# Substitutions in a nanobody against CutA

The target is the divalent-cation tolerance protein CutA from Thermomonosporaceae.

Target sequence: MTDYLQVSTTVDSRDAGMALIRSAVEARLAASGQVFGPAGSVFRHLDELGTGEEWQVFLRTTSDRYSELEKHLVDEHPWDNPEVTYTVIDGGSARYLEWLRRETTS

Starting nanobody, numbered sequentially rather than by an antibody scheme: DVQLVESGGGVVQPGGSLRLSCVASGYTFGRLVYGWYRQAPGKEREKVAHIKTDGSTYYADSAKGRFTISRDESKNTVYLQMNSLRPEDTAAYYCKADRSVGPTHYWGQGTLVTVSS

A model of the two together, with the target as the first chain:
């Protein structure tokens, strides 16, 4: 049985987020995505605190596409170790989920 | 903080080649991801290529097969070799450095590339 996933990553500009979503959707690795931001960010890197603004990116896909989507996102992402995580969508309207699966079938 | 200085831009004919350079200072060169971006008049800035700390590279579709990003740690320099240039490659080219895990980044001031017949 195929799971439906909401995938999360972050970028440092709206345009970078839109580019990730566009390339993933064009490749049928995701059915849709959105960019939210800006958000303030604090993070630790090499025992230093970094700060900045980032944009949250959400994508919708299926579990059978996830490994390829993850590689796609990591390869295009400008950071070495970007956030690429997911949560399972436990349910939704049948027509929406059917559309999501259809648009992520290669 | 990190400083990036681009050079190597100029005017070339279609089909020509240029090599852009970006000299980085102010941080350990090997701990940042470097990229080249470009902005044509009236257009959004777009990524051309990046090179990560492990040497892996990424190219936008518009650059694949024609452009090569590389780096020389001994000179703290990142290069963009541009071959088979086209009029649509005309833009200001910018070097960007990113920290490896979060949204701290640095931009150069840019170098102009003009491809005209």
């Amino acid at each position: 049985m195929t799971d439906y996933l909401q995938v999360s990553t972050t970028v440092d500009s709206r345009d970078a987020g839109m580019a990730l979503i566009r390339s993933a959707v064009e490749a049928r690795l995701a059915a849709s995505g959105q960019v939210f931001g800006p958000a303030g960010s604090v993070f630790r890197h090499l025992d230093e605190l970094g700060t900045g603004e980032e944009w949250q990116v959400f994508l919708r896909t299926t579990s059978d596409r996830y490994s390829e989507l993850e590689k796609h996102l990591v390869d295009e992402h400008p950071w070495d170790n970007p956030e690429v995580t997911y949560t399972v969508i436990d349910g939704g309207s049948a027509r929406y989920l059917e559309w999501l699966r259809r648009e992520t079938t290669s | 903080d990190v400083q990036l200085v681009e050079s190597g831009g100029g005017v070339v004919q279609p089909g020509g080649s240029l090599r852009l350079s970006c000299v980085a200072s102010g941080y350990t060169f090997g701990r940042l991801v470097y990229g080249w971006y470009r902005q044509a008049p009236g257009k959004e800035r777009e990524k051309v290529a990046h090179i990560k700390t492990d040497g892996s590279t990424y190219y936008a579709d518009s650059a694949k097969g024609r452009f090569t990003i590389s780096r020389d740690e001994s000179k703290n320099t990142v290069y963009l070799q541009m071959n088979s240039l086209r009029p649509e490659d005309t833009a200001a080219y910018y070097c960007k450095a990113d920290r490896s895990v979060g949204p701290t980044h640095y931009w150069g001031q840019g170098t102009l590339v003009t491809v005209s017949s």

All structures and outcomes here are computed predictions, untested by experiment.

## Thr53Arg/Tyr58Asn

Against the target, the CDR2 mutant Thr53Arg/Tyr58Asn is predicted to perform better than the starting design. Arg53 keeps the backbone hydrogen bond to CutA's Asp80 and replaces threonine's side-chain hydrogen bond with a salt bridge. Asn58 trades tyrosine's packing against target Glu76 for a hydrogen bond to the neighbouring Asp75 backbone. Either could account for the gain, and both go forward in the new parent.

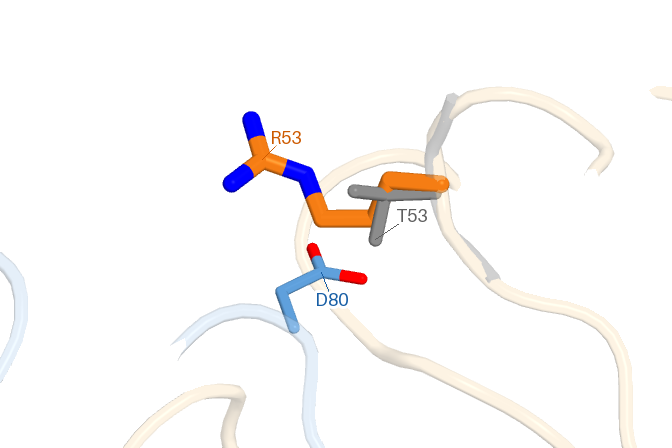
Thr53Arg beside target Asp80, with the old side chain gray, the new one orange and the target blue. Only one of the repeated predictions is pictured each time, with dashes for its possible hydrogen bonds; the discussion ignores those that don't recur across predictions.

## Arg31Pro

Relative to the parent, Arg31Pro in CDR1 seems to strongly disfavor the modelled complex. Proline still touches target Leu46, but CDR2 loses contacts, including the Arg53 backbone hydrogen bond to target Asp80. A constrained CDR1 backbone may be disturbing the adjacent loop.

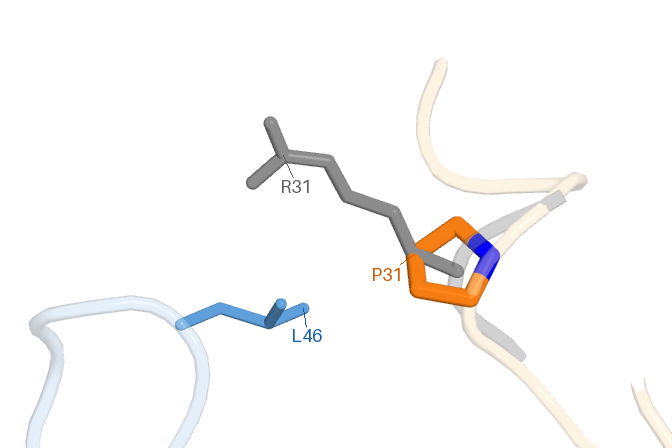
Arg31Pro beside target Leu46.

## Arg99Phe

Per the model, Arg99Phe in CDR3 probably boosts affinity. The salt bridge to target Glu48 goes, but the ring lies against CutA's Phe43, His45, Glu48 and Gly50, suggesting that this strand surface suits an aromatic face. In CDR1, Tyr27 also gains packing against target Glu48, and Arg31 pairs with target Asp47. This mutant becomes the parent.

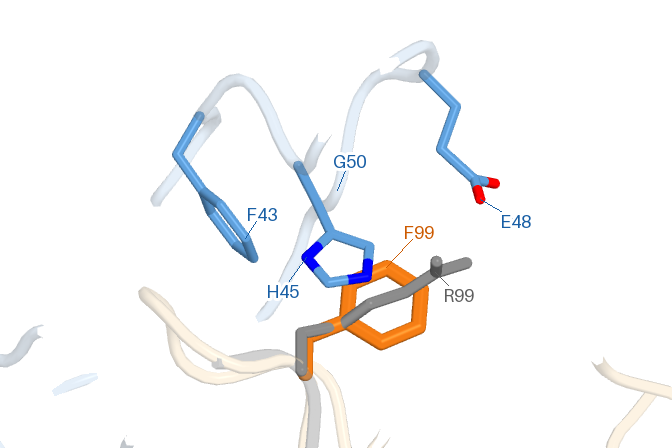
Arg99Phe with target Phe43, His45, Glu48 and Gly50.

## Gly102Met

The Gly102Met mutant is predicted to perform far worse than the parent. This CDR3 glycine only grazes target Phe43 and Trp79. Methionine reaches CutA's Phe43 and His45, but CDR1 loses its hold on target Asp47 and Glu48, so the added bulk may shift how the loops sit.

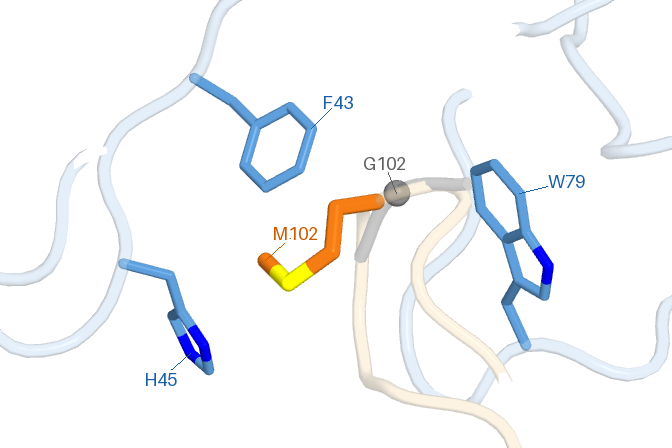
Gly102Met with target Phe43, His45 and Trp79.

## Phe99Pro

Compared with the parent, Phe99Pro appears to disfavor complex formation sharply in the prediction. Of the target patch that phenylalanine covers, proline reaches only His45, and the nanobody's Tyr27 lets go of target Glu48. Lost surface and a restricted backbone are both plausible causes.

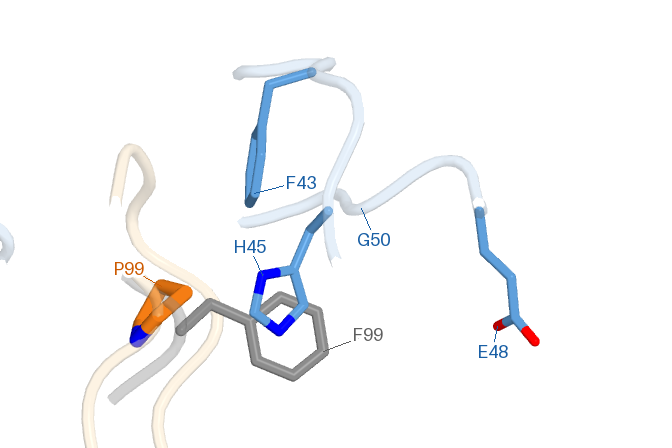
Phe99Pro with target Phe43, His45, Glu48 and Gly50.

## Asp98Ser

According to the model, Asp98Ser in CDR3 probably leaves affinity about the same. Aspartate rests against target Trp79 but sits near the like-charged target Asp12, while serine hardly reaches either. Relief of repulsion may offset the lost packing. The parent keeps Asp98.

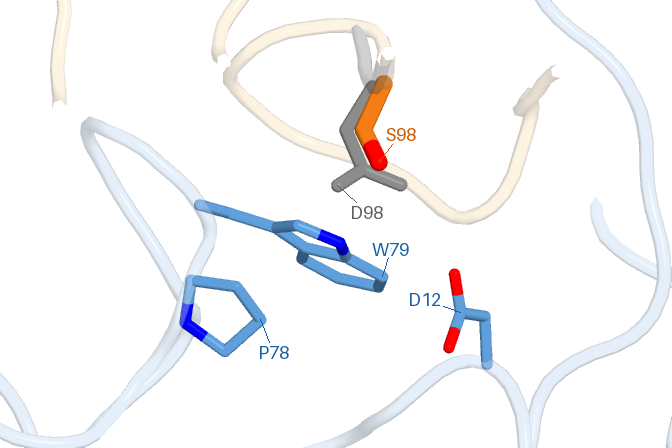
Asp98Ser with target Asp12, Pro78 and Trp79.

## Gly102His

Against the target, Gly102His fares far worse than the parent in the prediction. The nanobody cannot be placed reliably, so there are no new contacts to read. Taken with methionine, the result suggests that CDR3 needs glycine's small size or backbone freedom here.

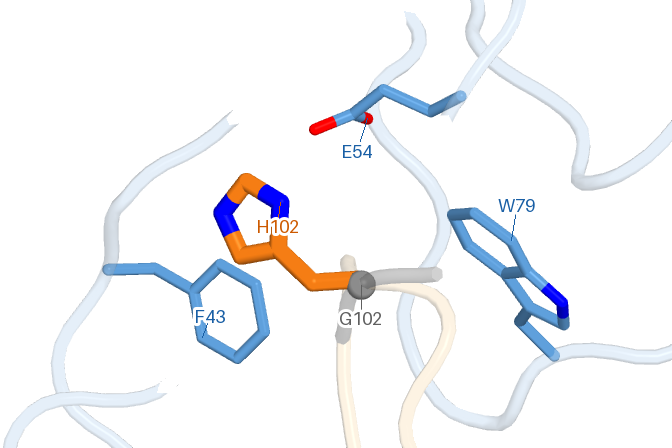
Gly102His with target Phe43, Glu54 and Trp79.

## Thr104His/His105Leu

Relative to the parent, Thr104His/His105Leu in CDR3 is expected to strongly disfavor complex formation. In the parent, Thr104 hydrogen-bonds to the backbone of target Thr51, and His105 to target Asp12. Leucine's side chain cannot make such a bond, but the mutant has no trustworthy binding geometry, and the two effects cannot be separated.

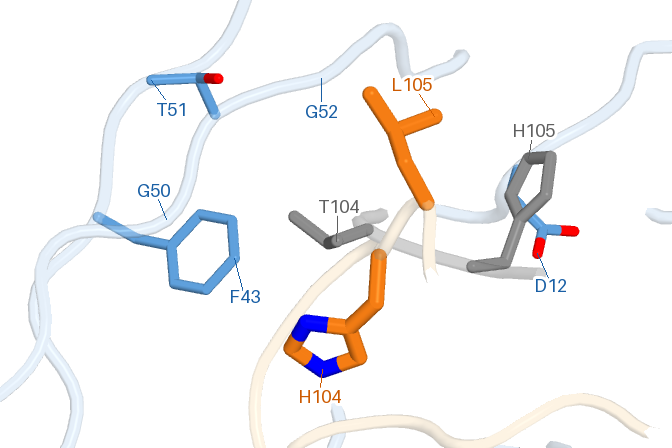
Thr104His/His105Leu with target Asp12, Phe43, Gly50, Thr51 and Gly52.

## Pro103Leu

Per the model, Pro103Leu probably lowers affinity greatly. This CDR3 proline nestles among CutA's Ser41, Phe43, Gly52, Glu53, Glu54 and Trp79. With leucine no convincing complex emerges, perhaps because the compact ring both fits the site and sets the loop's shape.

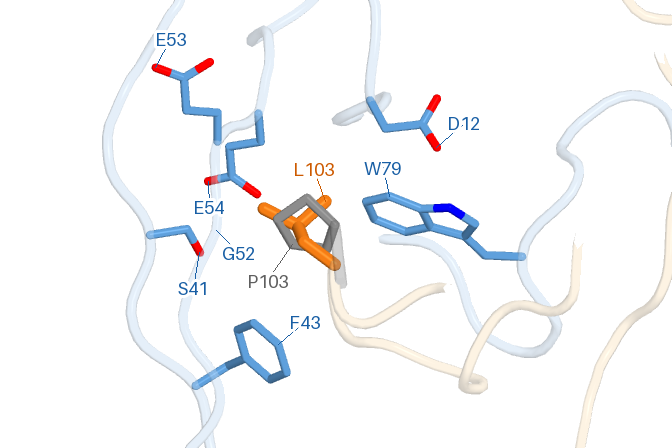
Pro103Leu with target Ser41, Phe43, Gly52 to Glu54, and Trp79.

## Asp98Ser/Pro103Val

The Asp98Ser/Pro103Val mutant is computed to perform far worse than the parent. Valine retains much of proline's footprint and reaches target Asp12, but loses target Ser41 and Phe43, while Ser98 merely brushes target Trp79. Since Asp98Ser alone is about neutral, losing the proline is the likely cause.

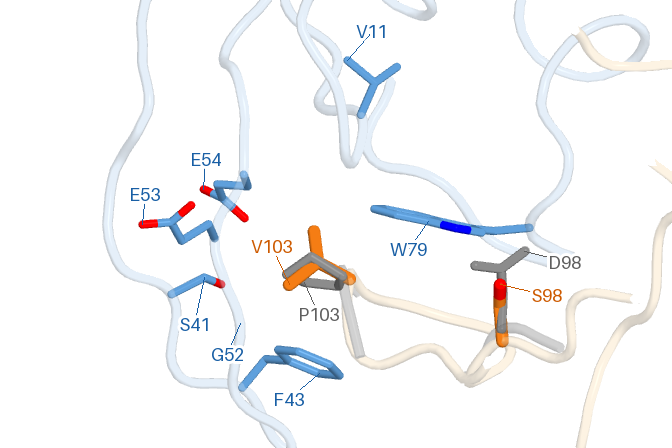
Asp98Ser/Pro103Val with target Val11, Ser41, Phe43, Gly52 to Glu54, and Trp79.

## Val101Asn

Relative to the parent, Val101Asn in CDR3 seems to favor the modelled complex. Asparagine preserves valine's packing against target Phe43 and Asn81, gives up target His45, and adds a hydrogen bond to the backbone of target Arg44. A small amide apparently satisfies a polar group on the strand that valine cannot. Asn101 is carried forward.

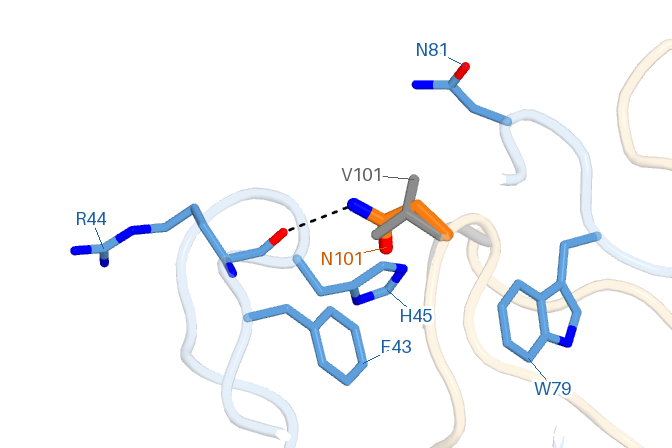
Val101Asn with target Phe43, Arg44, His45, Trp79 and Asn81.

## His105Gly

The model indicates that His105Gly probably lowers affinity by a wide margin. Removing the imidazole eliminates both the hydrogen bond and the packing with target Asp12. CDR1 also loses its links to target Asp47 and Glu48, and new packing around target Leu46 evidently does not compensate.

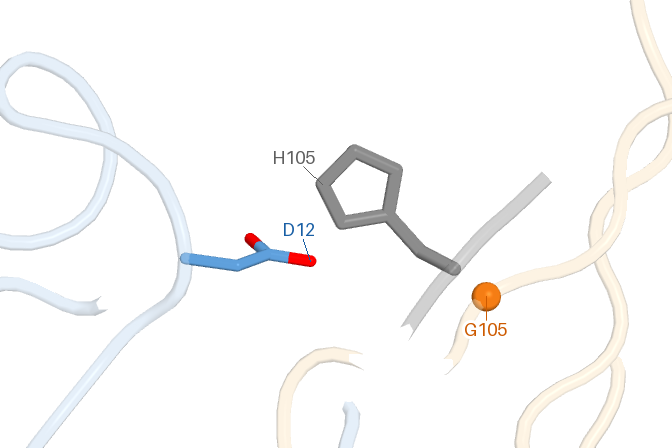
His105Gly beside target Asp12.

## Lys52Arg/Phe99Ile

Against the target, Lys52Arg/Phe99Ile is predicted to do far worse than the parent. Lys52 in CDR2 hydrogen-bonds to the backbone of CutA's Val74, His77 and Trp79, where a helix ends. A flat guanidinium may fit those carbonyls poorly, and isoleucine lacks the aromatic face of Phe99. With no dependable structure and two simultaneous changes, neither can be singled out.

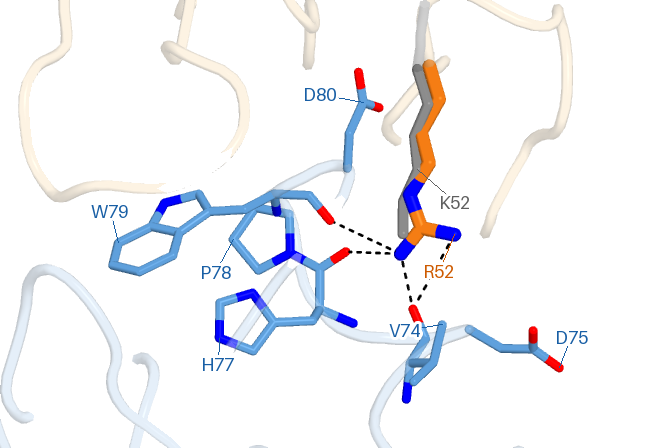
Lys52Arg with target Val74, Asp75 and His77 to Asp80.

## Asn101His

Compared with the parent, Asn101His seems to disfavor complex formation in the model. Histidine still contacts target Phe43, but its hydrogen bond goes to the backbone of CutA's Asn81 instead of Arg44, and the nanobody's Phe99 loses contact with target Glu48. As valine also lacks the Arg44 bond, that particular partner may be what matters.

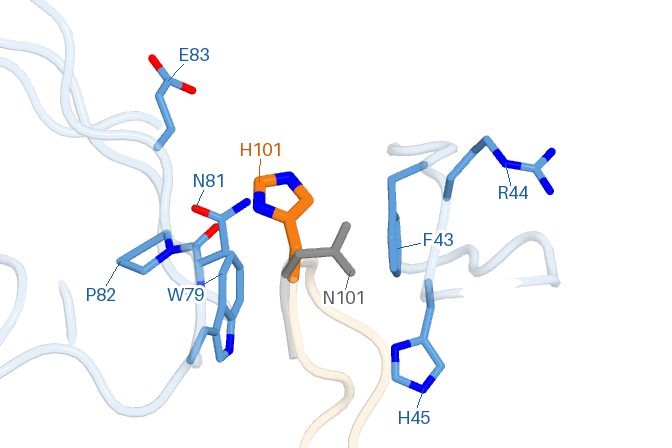
Asn101His with target Phe43, Arg44, His45, Trp79 and Asn81.

## Asp98Ser in the Asn101 background

Per the model, Asp98Ser probably has little effect on affinity in this parent either. Serine again withdraws from target Asp12 and Trp79, while the nanobody's Val33 picks up contact with that tryptophan. The substitution is not kept.

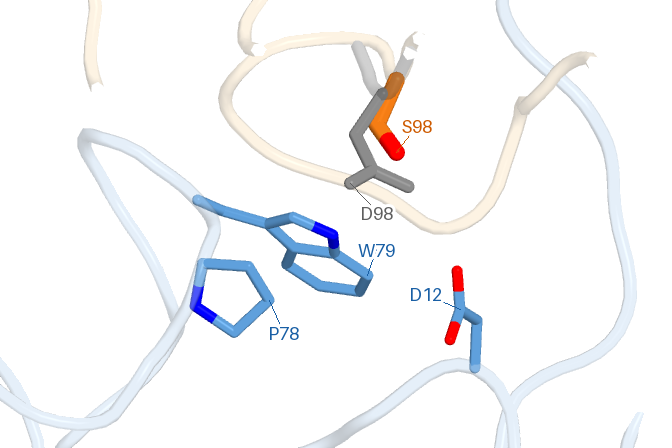
Asp98Ser with target Asp12, Pro78 and Trp79.

## Tyr27Thr

The CDR1 mutant Tyr27Thr is predicted to perform on par with the parent. Tyrosine packs against and hydrogen-bonds to target Glu48, whereas threonine makes no persistent contact. That interaction therefore looks dispensable, and its loss in earlier mutants is unlikely to explain their decline alone. The parent retains Tyr27.

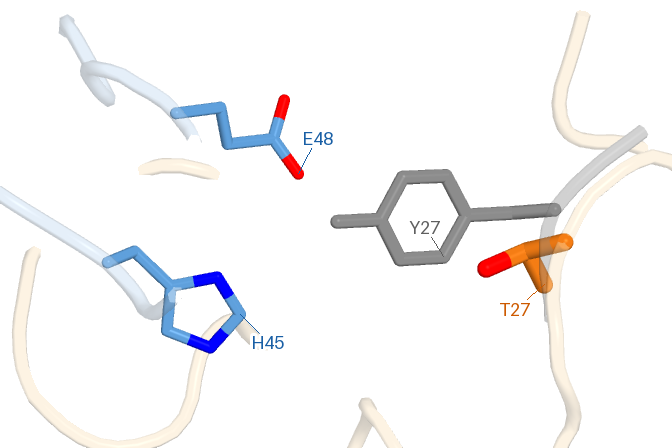
Tyr27Thr with target His45 and Glu48.

## Thr53Arg/Tyr58Asn/Arg99Phe/Val101Asn

The best design carries these four substitutions. It is predicted to bind far better than the starting nanobody, with a confidently modelled interface.

Final sequence: DVQLVESGGGVVQPGGSLRLSCVASGYTFGRLVYGWYRQAPGKEREKVAHIKRDGSTNYADSAKGRFTISRDESKNTVYLQMNSLRPEDTAAYYCKADFSNGPTHYWGQGTLVTVSS

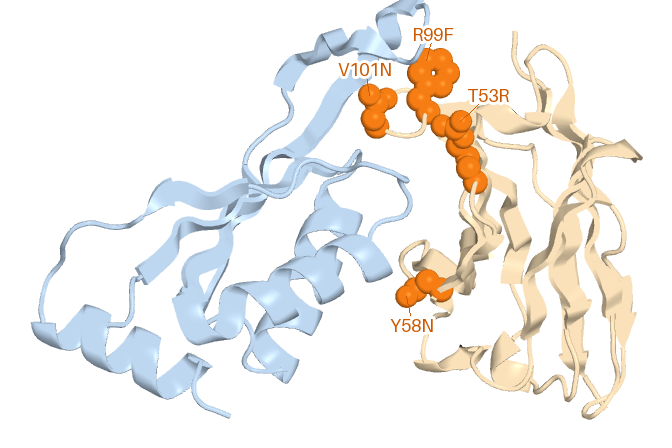
The final complex, with CutA pale blue, the nanobody pale orange and the substituted side chains as orange spheres.

## What CutA wants from a binder

The predictions favor a CDR3 fitted closely to the strands around CutA's Phe43. On the nanobody, that means an aromatic ring at 99, a small amide at 101 that reaches the target's Arg44 backbone, glycine at 102 and proline at 103, with His105 hydrogen-bonding to target Asp12.

In CDR2, they favor hydrogen-bond donors and positive charge facing the target's helix end and following loop: Lys52 and Asn58 toward the backbone, and Arg53 toward target Asp80. These preferences are less certain individually, because each position changes only in a double mutant.

Nanobody positions 27 and 98 tolerate the smaller polar residues tried, without predicted gain. The models argue against proline at 31 or 99, bulk at 102, branched aliphatic residues at 103, histidine in place of Asn101, and removing the side chain at 105.